Scientist: The site on this KH domain-containing protein, from Bacteria candidate phyla, mixes exposed hydrophobic side chains with acidic and basic ones. How does an antibody Fv cover the greasy parts while satisfying the charges beside them?

Target sequence: MNKLLDLAKFLISNIVTNKDGLEITIATPQENVAIVNVKADSADIPIIIGKKGIVIRALRSILRIRAPLDNKFIDISIDDGLQHN

Starting Fv: VH: DVQLQESGPSLVKPSQTLSLTCSVTGDSITASYWSWIRKFPGNRLEYMGYVLSGGITDYNPSLKSRISITRDTSKNQYYLDLNSVTTEDTATYYCANLNLVYWGQGTLVTVSA VL: DIVLTQSPATLSVTPGNSVSLSCRASQSIDQYLHWYQQKSHESPRLLIKYASILESGIPSRFSGSGSGTDFTLSINSVETEDFGMYFCQQNLDELPTFGGGTKLEIK

Modelled complex:
């Protein structure tokens, strides 16, 4: 799990304009599921998603290289700042 | 808590532009992106598109020549414009956050001569 | 476009019985399948995310299973408040699409 977090931080921090505004956490709502939660400055959200989602899909693809080895589903979720219960 | 509310006309004539507003209220609202979805009378749901901070949009290809989604962050308001409507655009229109967890109440728009 | 096909279109059930609703994707969507409930005159309510993860606040009688192309929403011991429309939704790598819905109604 630390390798997944380190990889996510490495990838996303190198494409955003404000690294200090970046907050990345991993949730494991089930044993075989890992969700990478990303908070960022509002100006960086369009960069992370990219036009027509091309950037975030590329990020997901890279992170999922880990999933076949661990039998885990891995996704990146953008935290929009709204309360999610 | 966050609340979303759609507003706009309930009746629009064919060939006109359908214009709706989504207003977001609550204690602490900093959401950067919003979606529009519609439900047709036969219960079919269609995702229309979203707008992000900075004006980046992605639209359903079936609507691309007719749709515009814009924002006014100073008012926490997001807008849908759908041009050249026909009776087939009659639907209940919803705004929602990008991950489709928070939805507005919906507003029925009827397109009729 | 990824097409989601829900079946049956209508499902009649006596409260207390259990039911299963089907959603099939036209191509593999991995676990990018989410389930919504919509009662009359209400907005959609998220029930299940990522095929099997129960959303916070949703009763445990709801569960989801499947991956790839075949997905199931199960309701154990249906209650009267459960009647309404159920939609599946995918968000793999394009804009979301929804299934045509299943109406759950009292028998």
């Amino acid at each position: 799990m630390n390798k997944l977090l380190d990889l996510a931080k490495f990838l996303i921090s190198n494409i955003v304009t404000n690294k200090d505004g970046l907050e990345i956490t991993i949730a494991t709502p089930q044993e075989n599921v890992a969700i990478v939660n990303v908070k960022a400055d509002s100006a960086d959200i369009p960069i992370i998603i990219g036009k027509k989602g091309i950037v975030i899909r590329a990020l997901r693809s890279i992170l999922r290289i880990r999933a076949p080895l661990d039998n885990k589903f891995i996704d990146i979720s953008i935290d929009d700042g709204l309360q999610h219960n | 808590d966050v609340q979303l509310q759609e507003s706009g006309p309930s009746l629009v004539k064919p060939s006109q532009t359908l214009s709706l507003t989504c207003s977001v209220t609550g204690d602490s609202i900093t959401a950067s992106y919003w979606s529009w979805i519609r439900k047709f009378p036969g219960n079919r749901l269609e995702y229309m598109g979203y707008v992000l901070s900075g004006g980046i949009t992605d639209y359903n290809p079936s609507l691309k020549s007719r749709i515009s989604i814009t924002r006014d962050t100073s008012k926490n308001q997001y807008y849908l414009d759908l041009n050249s409507v026909t009776t087939e655009d009659t639907a209940t229109y919803y705004c929602a956050n990008l991950n489709l967890v928070y939805w507005g109440q919906g507003t029925l728009v009827t397109v009729s001569a | 476009d990824i097409v989601l096909t829900q079946s049956p279109a209508t499902l009649s059930v006596t409260p207390g019985n259990s039911v299963s609703l089907s959603c099939r994707a036209s191509q593999s969507i991995d676990q990018y399948l989410h389930w919504y409930q919509q009662k009359s005159h209400e907005s959609p309510r998220l029930l299940i995310k990522y095929a099997s993860i129960l959303e916070s606040g949703i009763p445990s009688r709801f569960s989801g299973s499947g991956s790839g192309t075949d997905f199931t929403l199960s309701i154990n011991s249906v209650e009267t408040e459960d009647f309404g429309m159920y939609f599946c939704q995918q968000n793999l790598d394009e804009l979301p699409t929804f299934g045509g819905g299943t109406k759950l109604e009292i028998k």

Colleague: We can only ask what is predicted, since every structure and outcome here is computed rather than measured. H: and L: mark the antibody's heavy and light chains, and unprefixed residues are the target's. Numbering runs sequentially along each chain. Each round is compared with the template, the best design so far.

Scientist: How does L:Y32->R look for binding?

Colleague: Unremarkable, with predicted binding about the same. In CDR-L1, the tyrosine lies against F73 and hydrogen-bonds to R64 and D75. Arginine forms a salt bridge with D75 and bonds to the I76 backbone, but sits near the positive R60. Gains and losses may cancel, and the template stays.

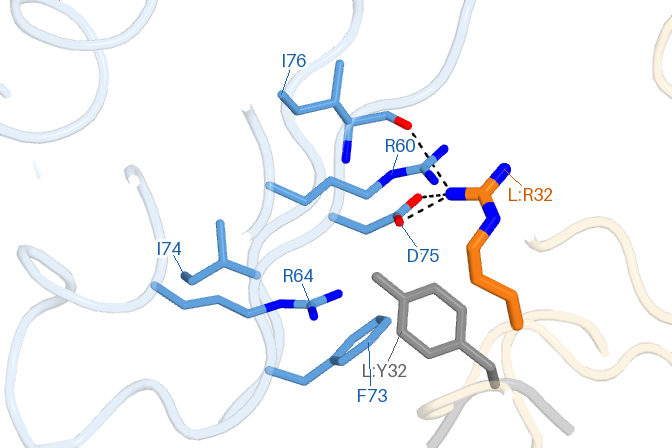
L:Y32->R near R60, R64, F73 and D75, with the old side chain gray, the new one orange and target residues blue. Throughout, dashed lines are the polar contacts of just the one model drawn; the text counts only contacts that most of the models share.

Scientist: Does H:A31->S strengthen or weaken the complex?

Colleague: It weakens the modelled complex. This CDR-H1 alanine only grazes D80, and the serine variant cannot be placed reliably, so contacts don't explain the loss.

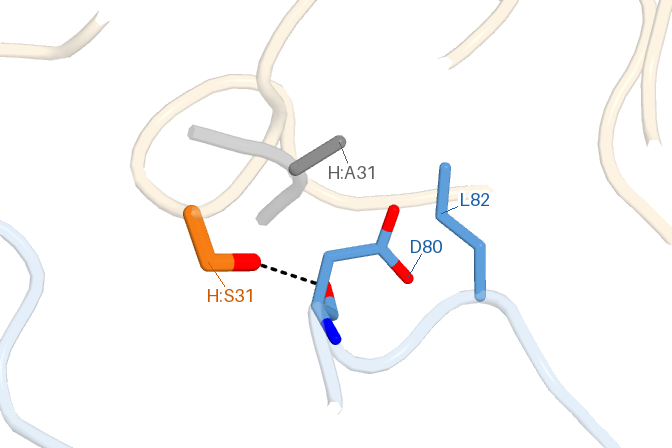
H:A31->S beside target D80 and L82.

Scientist: Does L:D30->G reduce affinity?

Colleague: Yes, predicted affinity falls sharply. The CDR-L1 aspartate rests against F73, and the variant has no dependable pose. Glycine removes that side chain and may also loosen the loop.

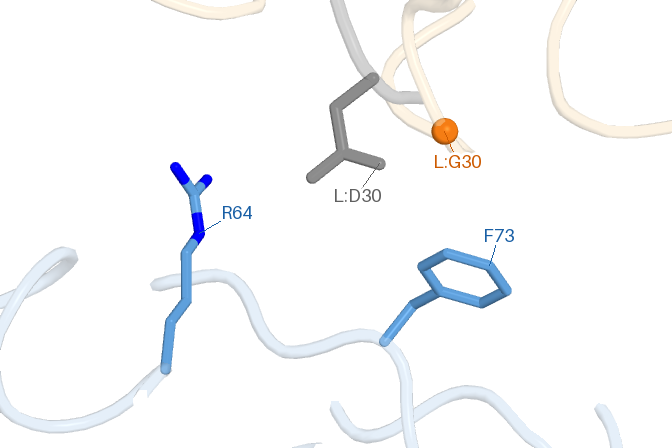
L:D30->G with target R64 and F73.

Scientist: Suppose H:N97->G goes in. What happens to binding?

Colleague: It is expected to decrease greatly. This CDR-H3 asparagine hydrogen-bonds to D80 and touches L82. The variant's placement is uncertain, but glycine has no amide to offer the carboxylate, which plausibly matters.

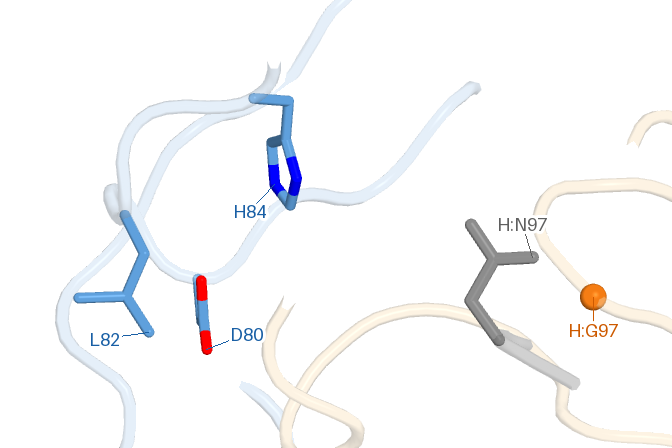
H:N97->G near target D80, L82 and H84.

Scientist: How does binding shift, if at all, with H:D58->E?

Colleague: Downward, in the prediction. The CDR-H2 aspartate lies against K52. Glutamate keeps the charge, so its extra length may be the trouble, though there is no trustworthy pose to check.

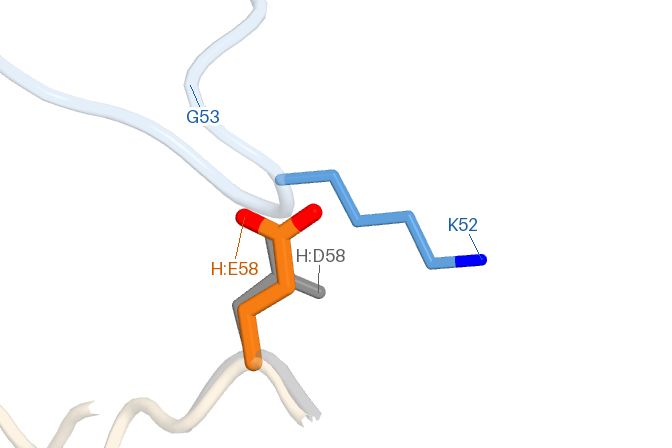
H:D58->E beside target K52 and G53.

Scientist: Is binding impaired by H:L98->V?

Colleague: Yes, computed binding is badly impaired. This CDR-H3 leucine only brushes I49, and the variant's pose is unresolved. So light a contact doesn't explain the loss; perhaps leucine supports the loop's shape.

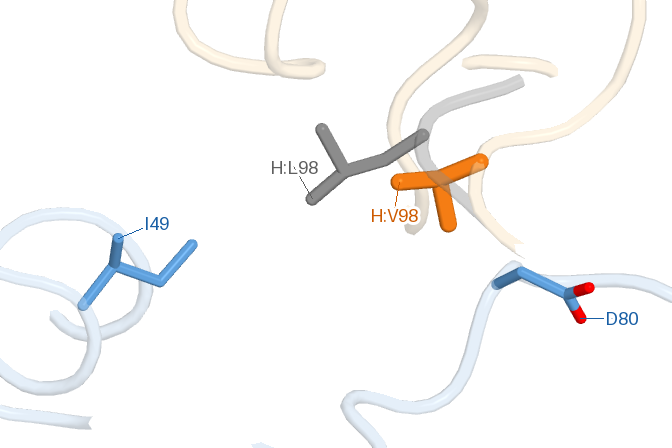
H:L98->V with target I49 and D80.

Scientist: How does L:E94->F look?

Colleague: Very promising: predicted binding improves greatly. The CDR-L3 glutamate has no lasting target contact, whereas phenylalanine settles against K52, whose hydrocarbon stem probably suits a ring. Hydrogen bonds to the target backbone also appear, from H:D58 to K52, H:N99 to I78 and L:Y32 to I74, although L:Y32 loses its bond to D75. This becomes the template.

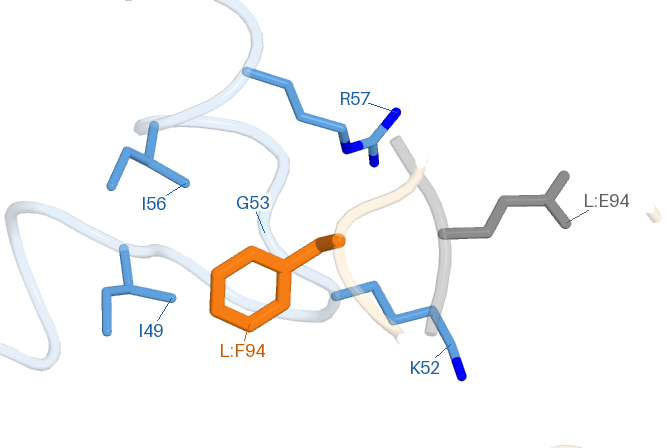
L:E94->F among target I49, K52, G53, I56 and R57.

Scientist: On this template, does L:Y32->R strengthen or weaken the complex?

Colleague: It weakens the predicted complex severely. Arginine again pairs with D75 and sits near R60, but now gives up tyrosine's bond to the I74 backbone as well as that to R64. The L:N91 backbone also loses its bond to R60. An edit tolerated earlier can be costly later, perhaps because there is more to disrupt.

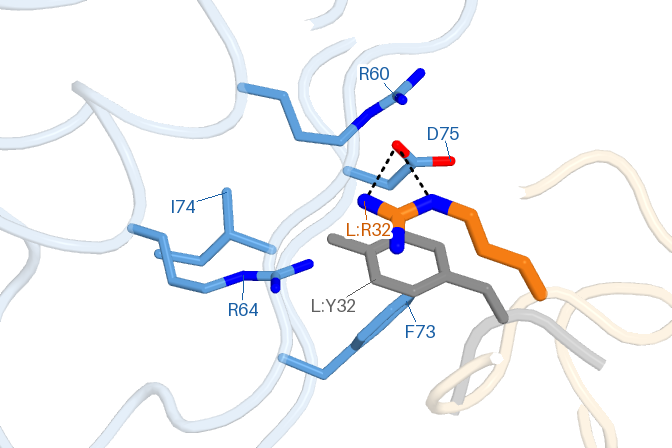
L:Y32->R near target R60, R64, F73, I74 and D75.

Scientist: Does H:A31->F reduce affinity?

Colleague: Yes, the modelled affinity drops. Alanine now sits against D80. Phenylalanine keeps that contact and reaches S42, but elsewhere L:Y32 no longer leans on R64. With serine also losing, this position seems to prefer something small and nonpolar.

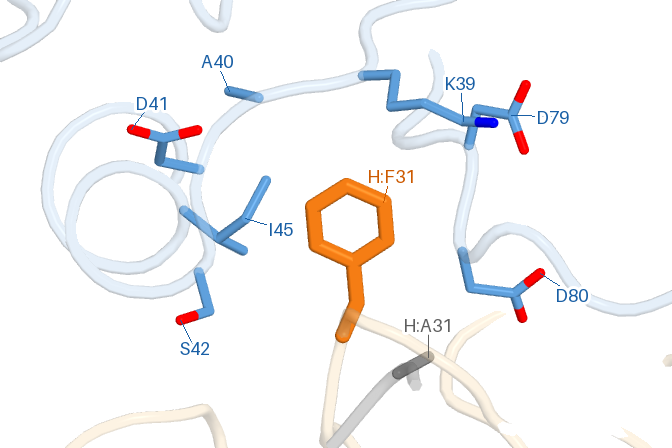
H:A31->F beside target S42, I45 and D80.

Scientist: What happens to binding with L:Q31->G?

Colleague: Predicted binding decreases. The CDR-L1 glutamine lies against F73, glycine hardly reaches it, and neighbouring L:D30 loses its F73 contact too. Leaving that ring less covered is the likely cost.

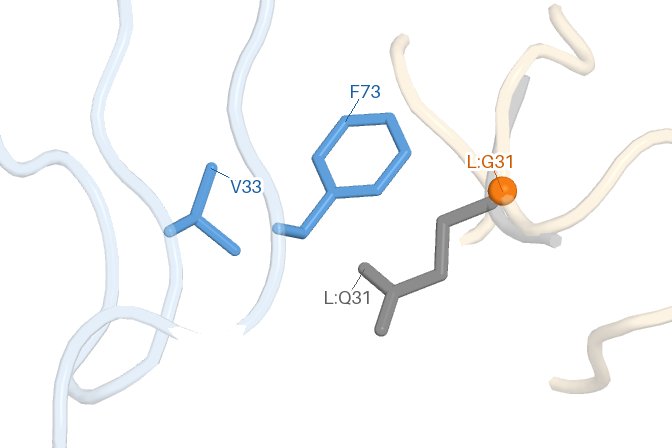
L:Q31->G with target V33 and F73.

Scientist: Can you tell me how binding shifts with L:F94->I?

Colleague: It is computed to shift downward. Isoleucine touches G53 instead of K52, and H:D58 trades its bond to the K52 backbone for a salt bridge with that lysine. Hydrophobicity alone appears insufficient, so the ring's shape or reach may matter.

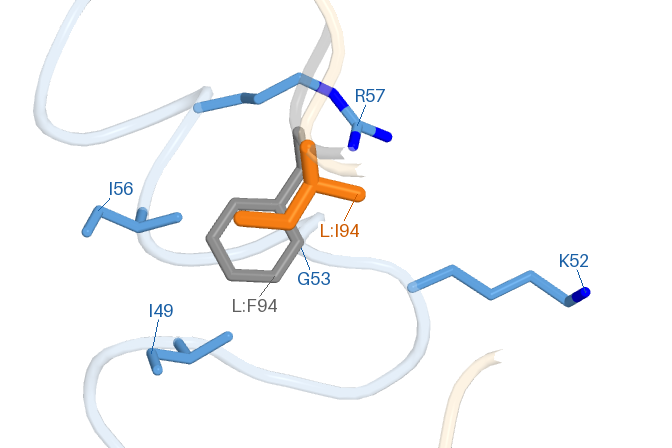
L:F94->I near target K52, G53 and R57.

Scientist: Is binding impaired by L:Y32->P?

Colleague: Yes, severely, in the prediction. Of tyrosine's partners, R60, R64, F73, I74 and D75, proline keeps only F73. The antibody shifts: H:L52 moves from I49 to I45, and H:S53 leaves S42. New contacts, including a hydrogen bond from H:N99 to D80, apparently cannot replace what the ring and hydroxyl supply.

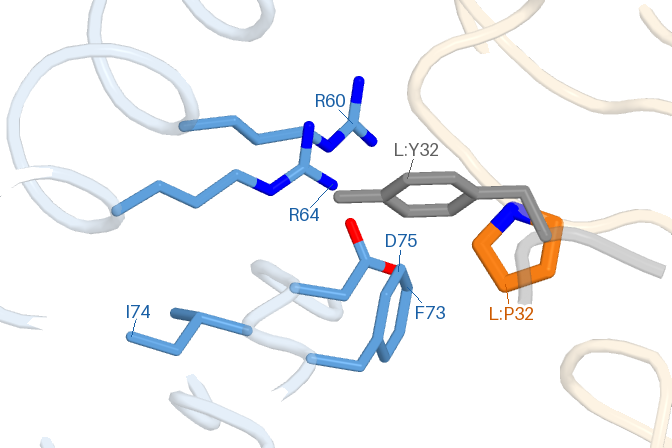
L:Y32->P among target R60, R64, F73, I74 and D75.

Scientist: How does H:Y50->S look for binding?

Colleague: Very poor; expected binding deteriorates sharply. This CDR-H2 tyrosine merely skims I49, G50 and G53, and the variant has no reliable pose. Its bulk may brace neighbouring loops, but target contacts alone don't account for the result.

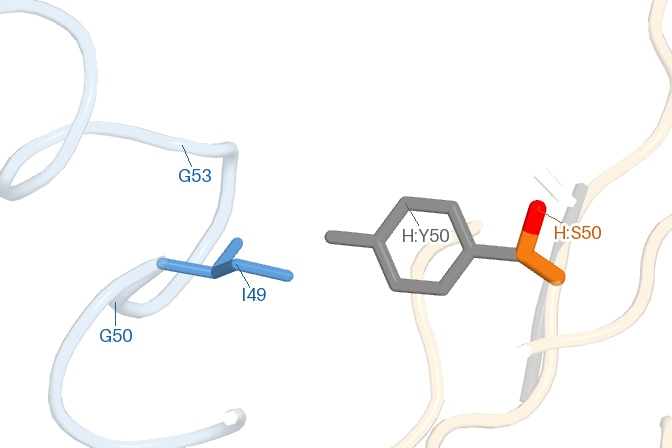
H:Y50->S laid onto the earlier design's pose, with target I49, G50 and G53.

Scientist: Does L:Y50->K strengthen or weaken the complex?

Colleague: It is predicted to weaken it greatly. This CDR-L2 tyrosine covers I35 and F73 while hydrogen-bonding to D75. Lysine could in principle pair with D75, but no convincing pose emerges. A charge probably cannot stand in for the broad aromatic face.

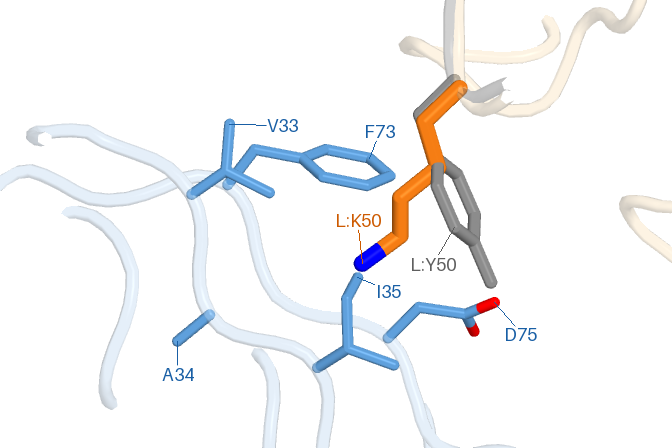
L:Y50->K laid onto the earlier design's pose, near target I35, F73 and D75.

Scientist: Does L:L92->R reduce affinity?

Colleague: Yes, computed affinity drops steeply. The CDR-L3 leucine bonds to R60 through its backbone, while arginine makes no steady contact. The pose changes, L:D30 leaves F73, and the bonds to the I74 and I78 backbones disappear. Adding positive charge near R60 may be responsible.

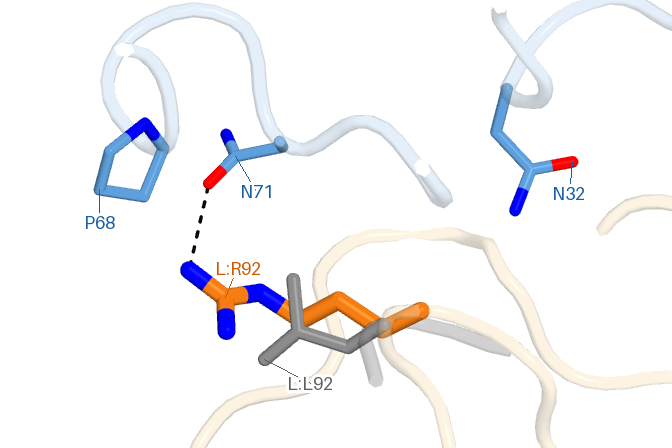
L:L92->R with the old binder laid onto the new pose, showing target N32, P68 and N71.

Scientist: Suppose L:Q31->R is introduced. What happens to binding?

Colleague: Predicted binding increases. Arginine keeps glutamine's contact with F73 and adds a hydrogen bond to Q30. Its long stem plausibly covers the ring while its tip reaches a polar partner, which also fits glycine's loss here. The edit is carried forward.

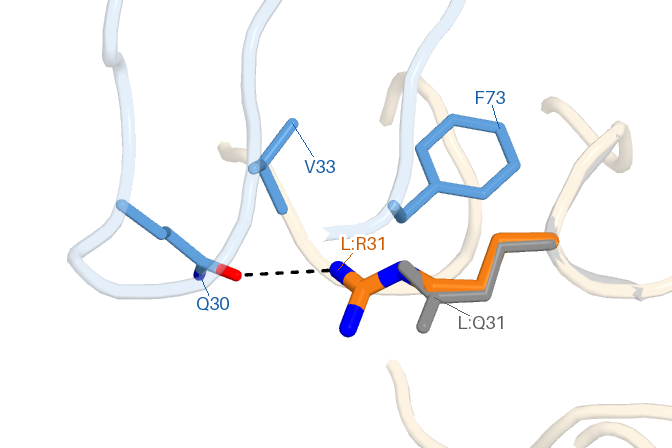
L:Q31->R beside target Q30, V33 and F73.

Scientist: Which design comes out best overall?

Colleague: The one carrying L:E94->F and L:Q31->R. It is predicted to bind far better than the start, and its interface is modelled with confidence.

Final Fv: VH: DVQLQESGPSLVKPSQTLSLTCSVTGDSITASYWSWIRKFPGNRLEYMGYVLSGGITDYNPSLKSRISITRDTSKNQYYLDLNSVTTEDTATYYCANLNLVYWGQGTLVTVSA VL: DIVLTQSPATLSVTPGNSVSLSCRASQSIDRYLHWYQQKSHESPRLLIKYASILESGIPSRFSGSGSGTDFTLSINSVETEDFGMYFCQQNLDFLPTFGGGTKLEIK

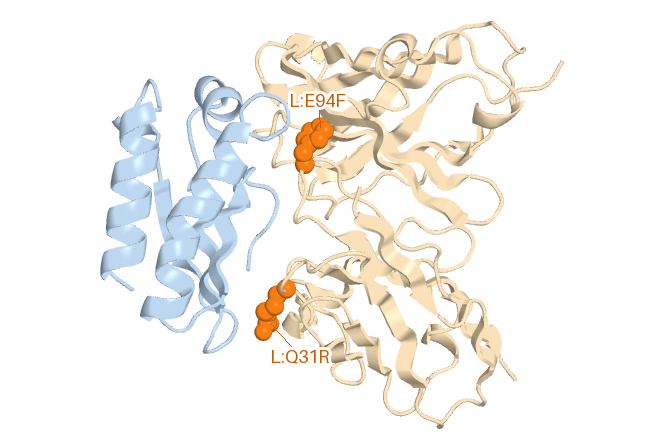
The whole final complex, with the target pale blue, the binder pale orange and the side chains changed from the start as orange spheres.

Scientist: So what does this target want from a binder?

Colleague: The predictions favor tyrosines at L:32 and L:50, whose rings cover the strand around F73 and D75 while leaving hydroxyls available for hydrogen bonds. Beside them, they favor aspartate at L:30, which pairs with R64 in the final model, and a long arginine at L:31 reaching Q30. At the K52 loop, they prefer phenylalanine at L:94 and the short aspartate at H:58. Around D80, they prefer asparagine at H:97 and alanine at H:31.

They argue against replacing contacting side chains with glycine, putting proline at L:32, or adding positive charge at L:32, L:50 or L:92 in the improved design. They also favor keeping the bulk of H:Y50 and H:L98, even though both make only glancing contact with the target.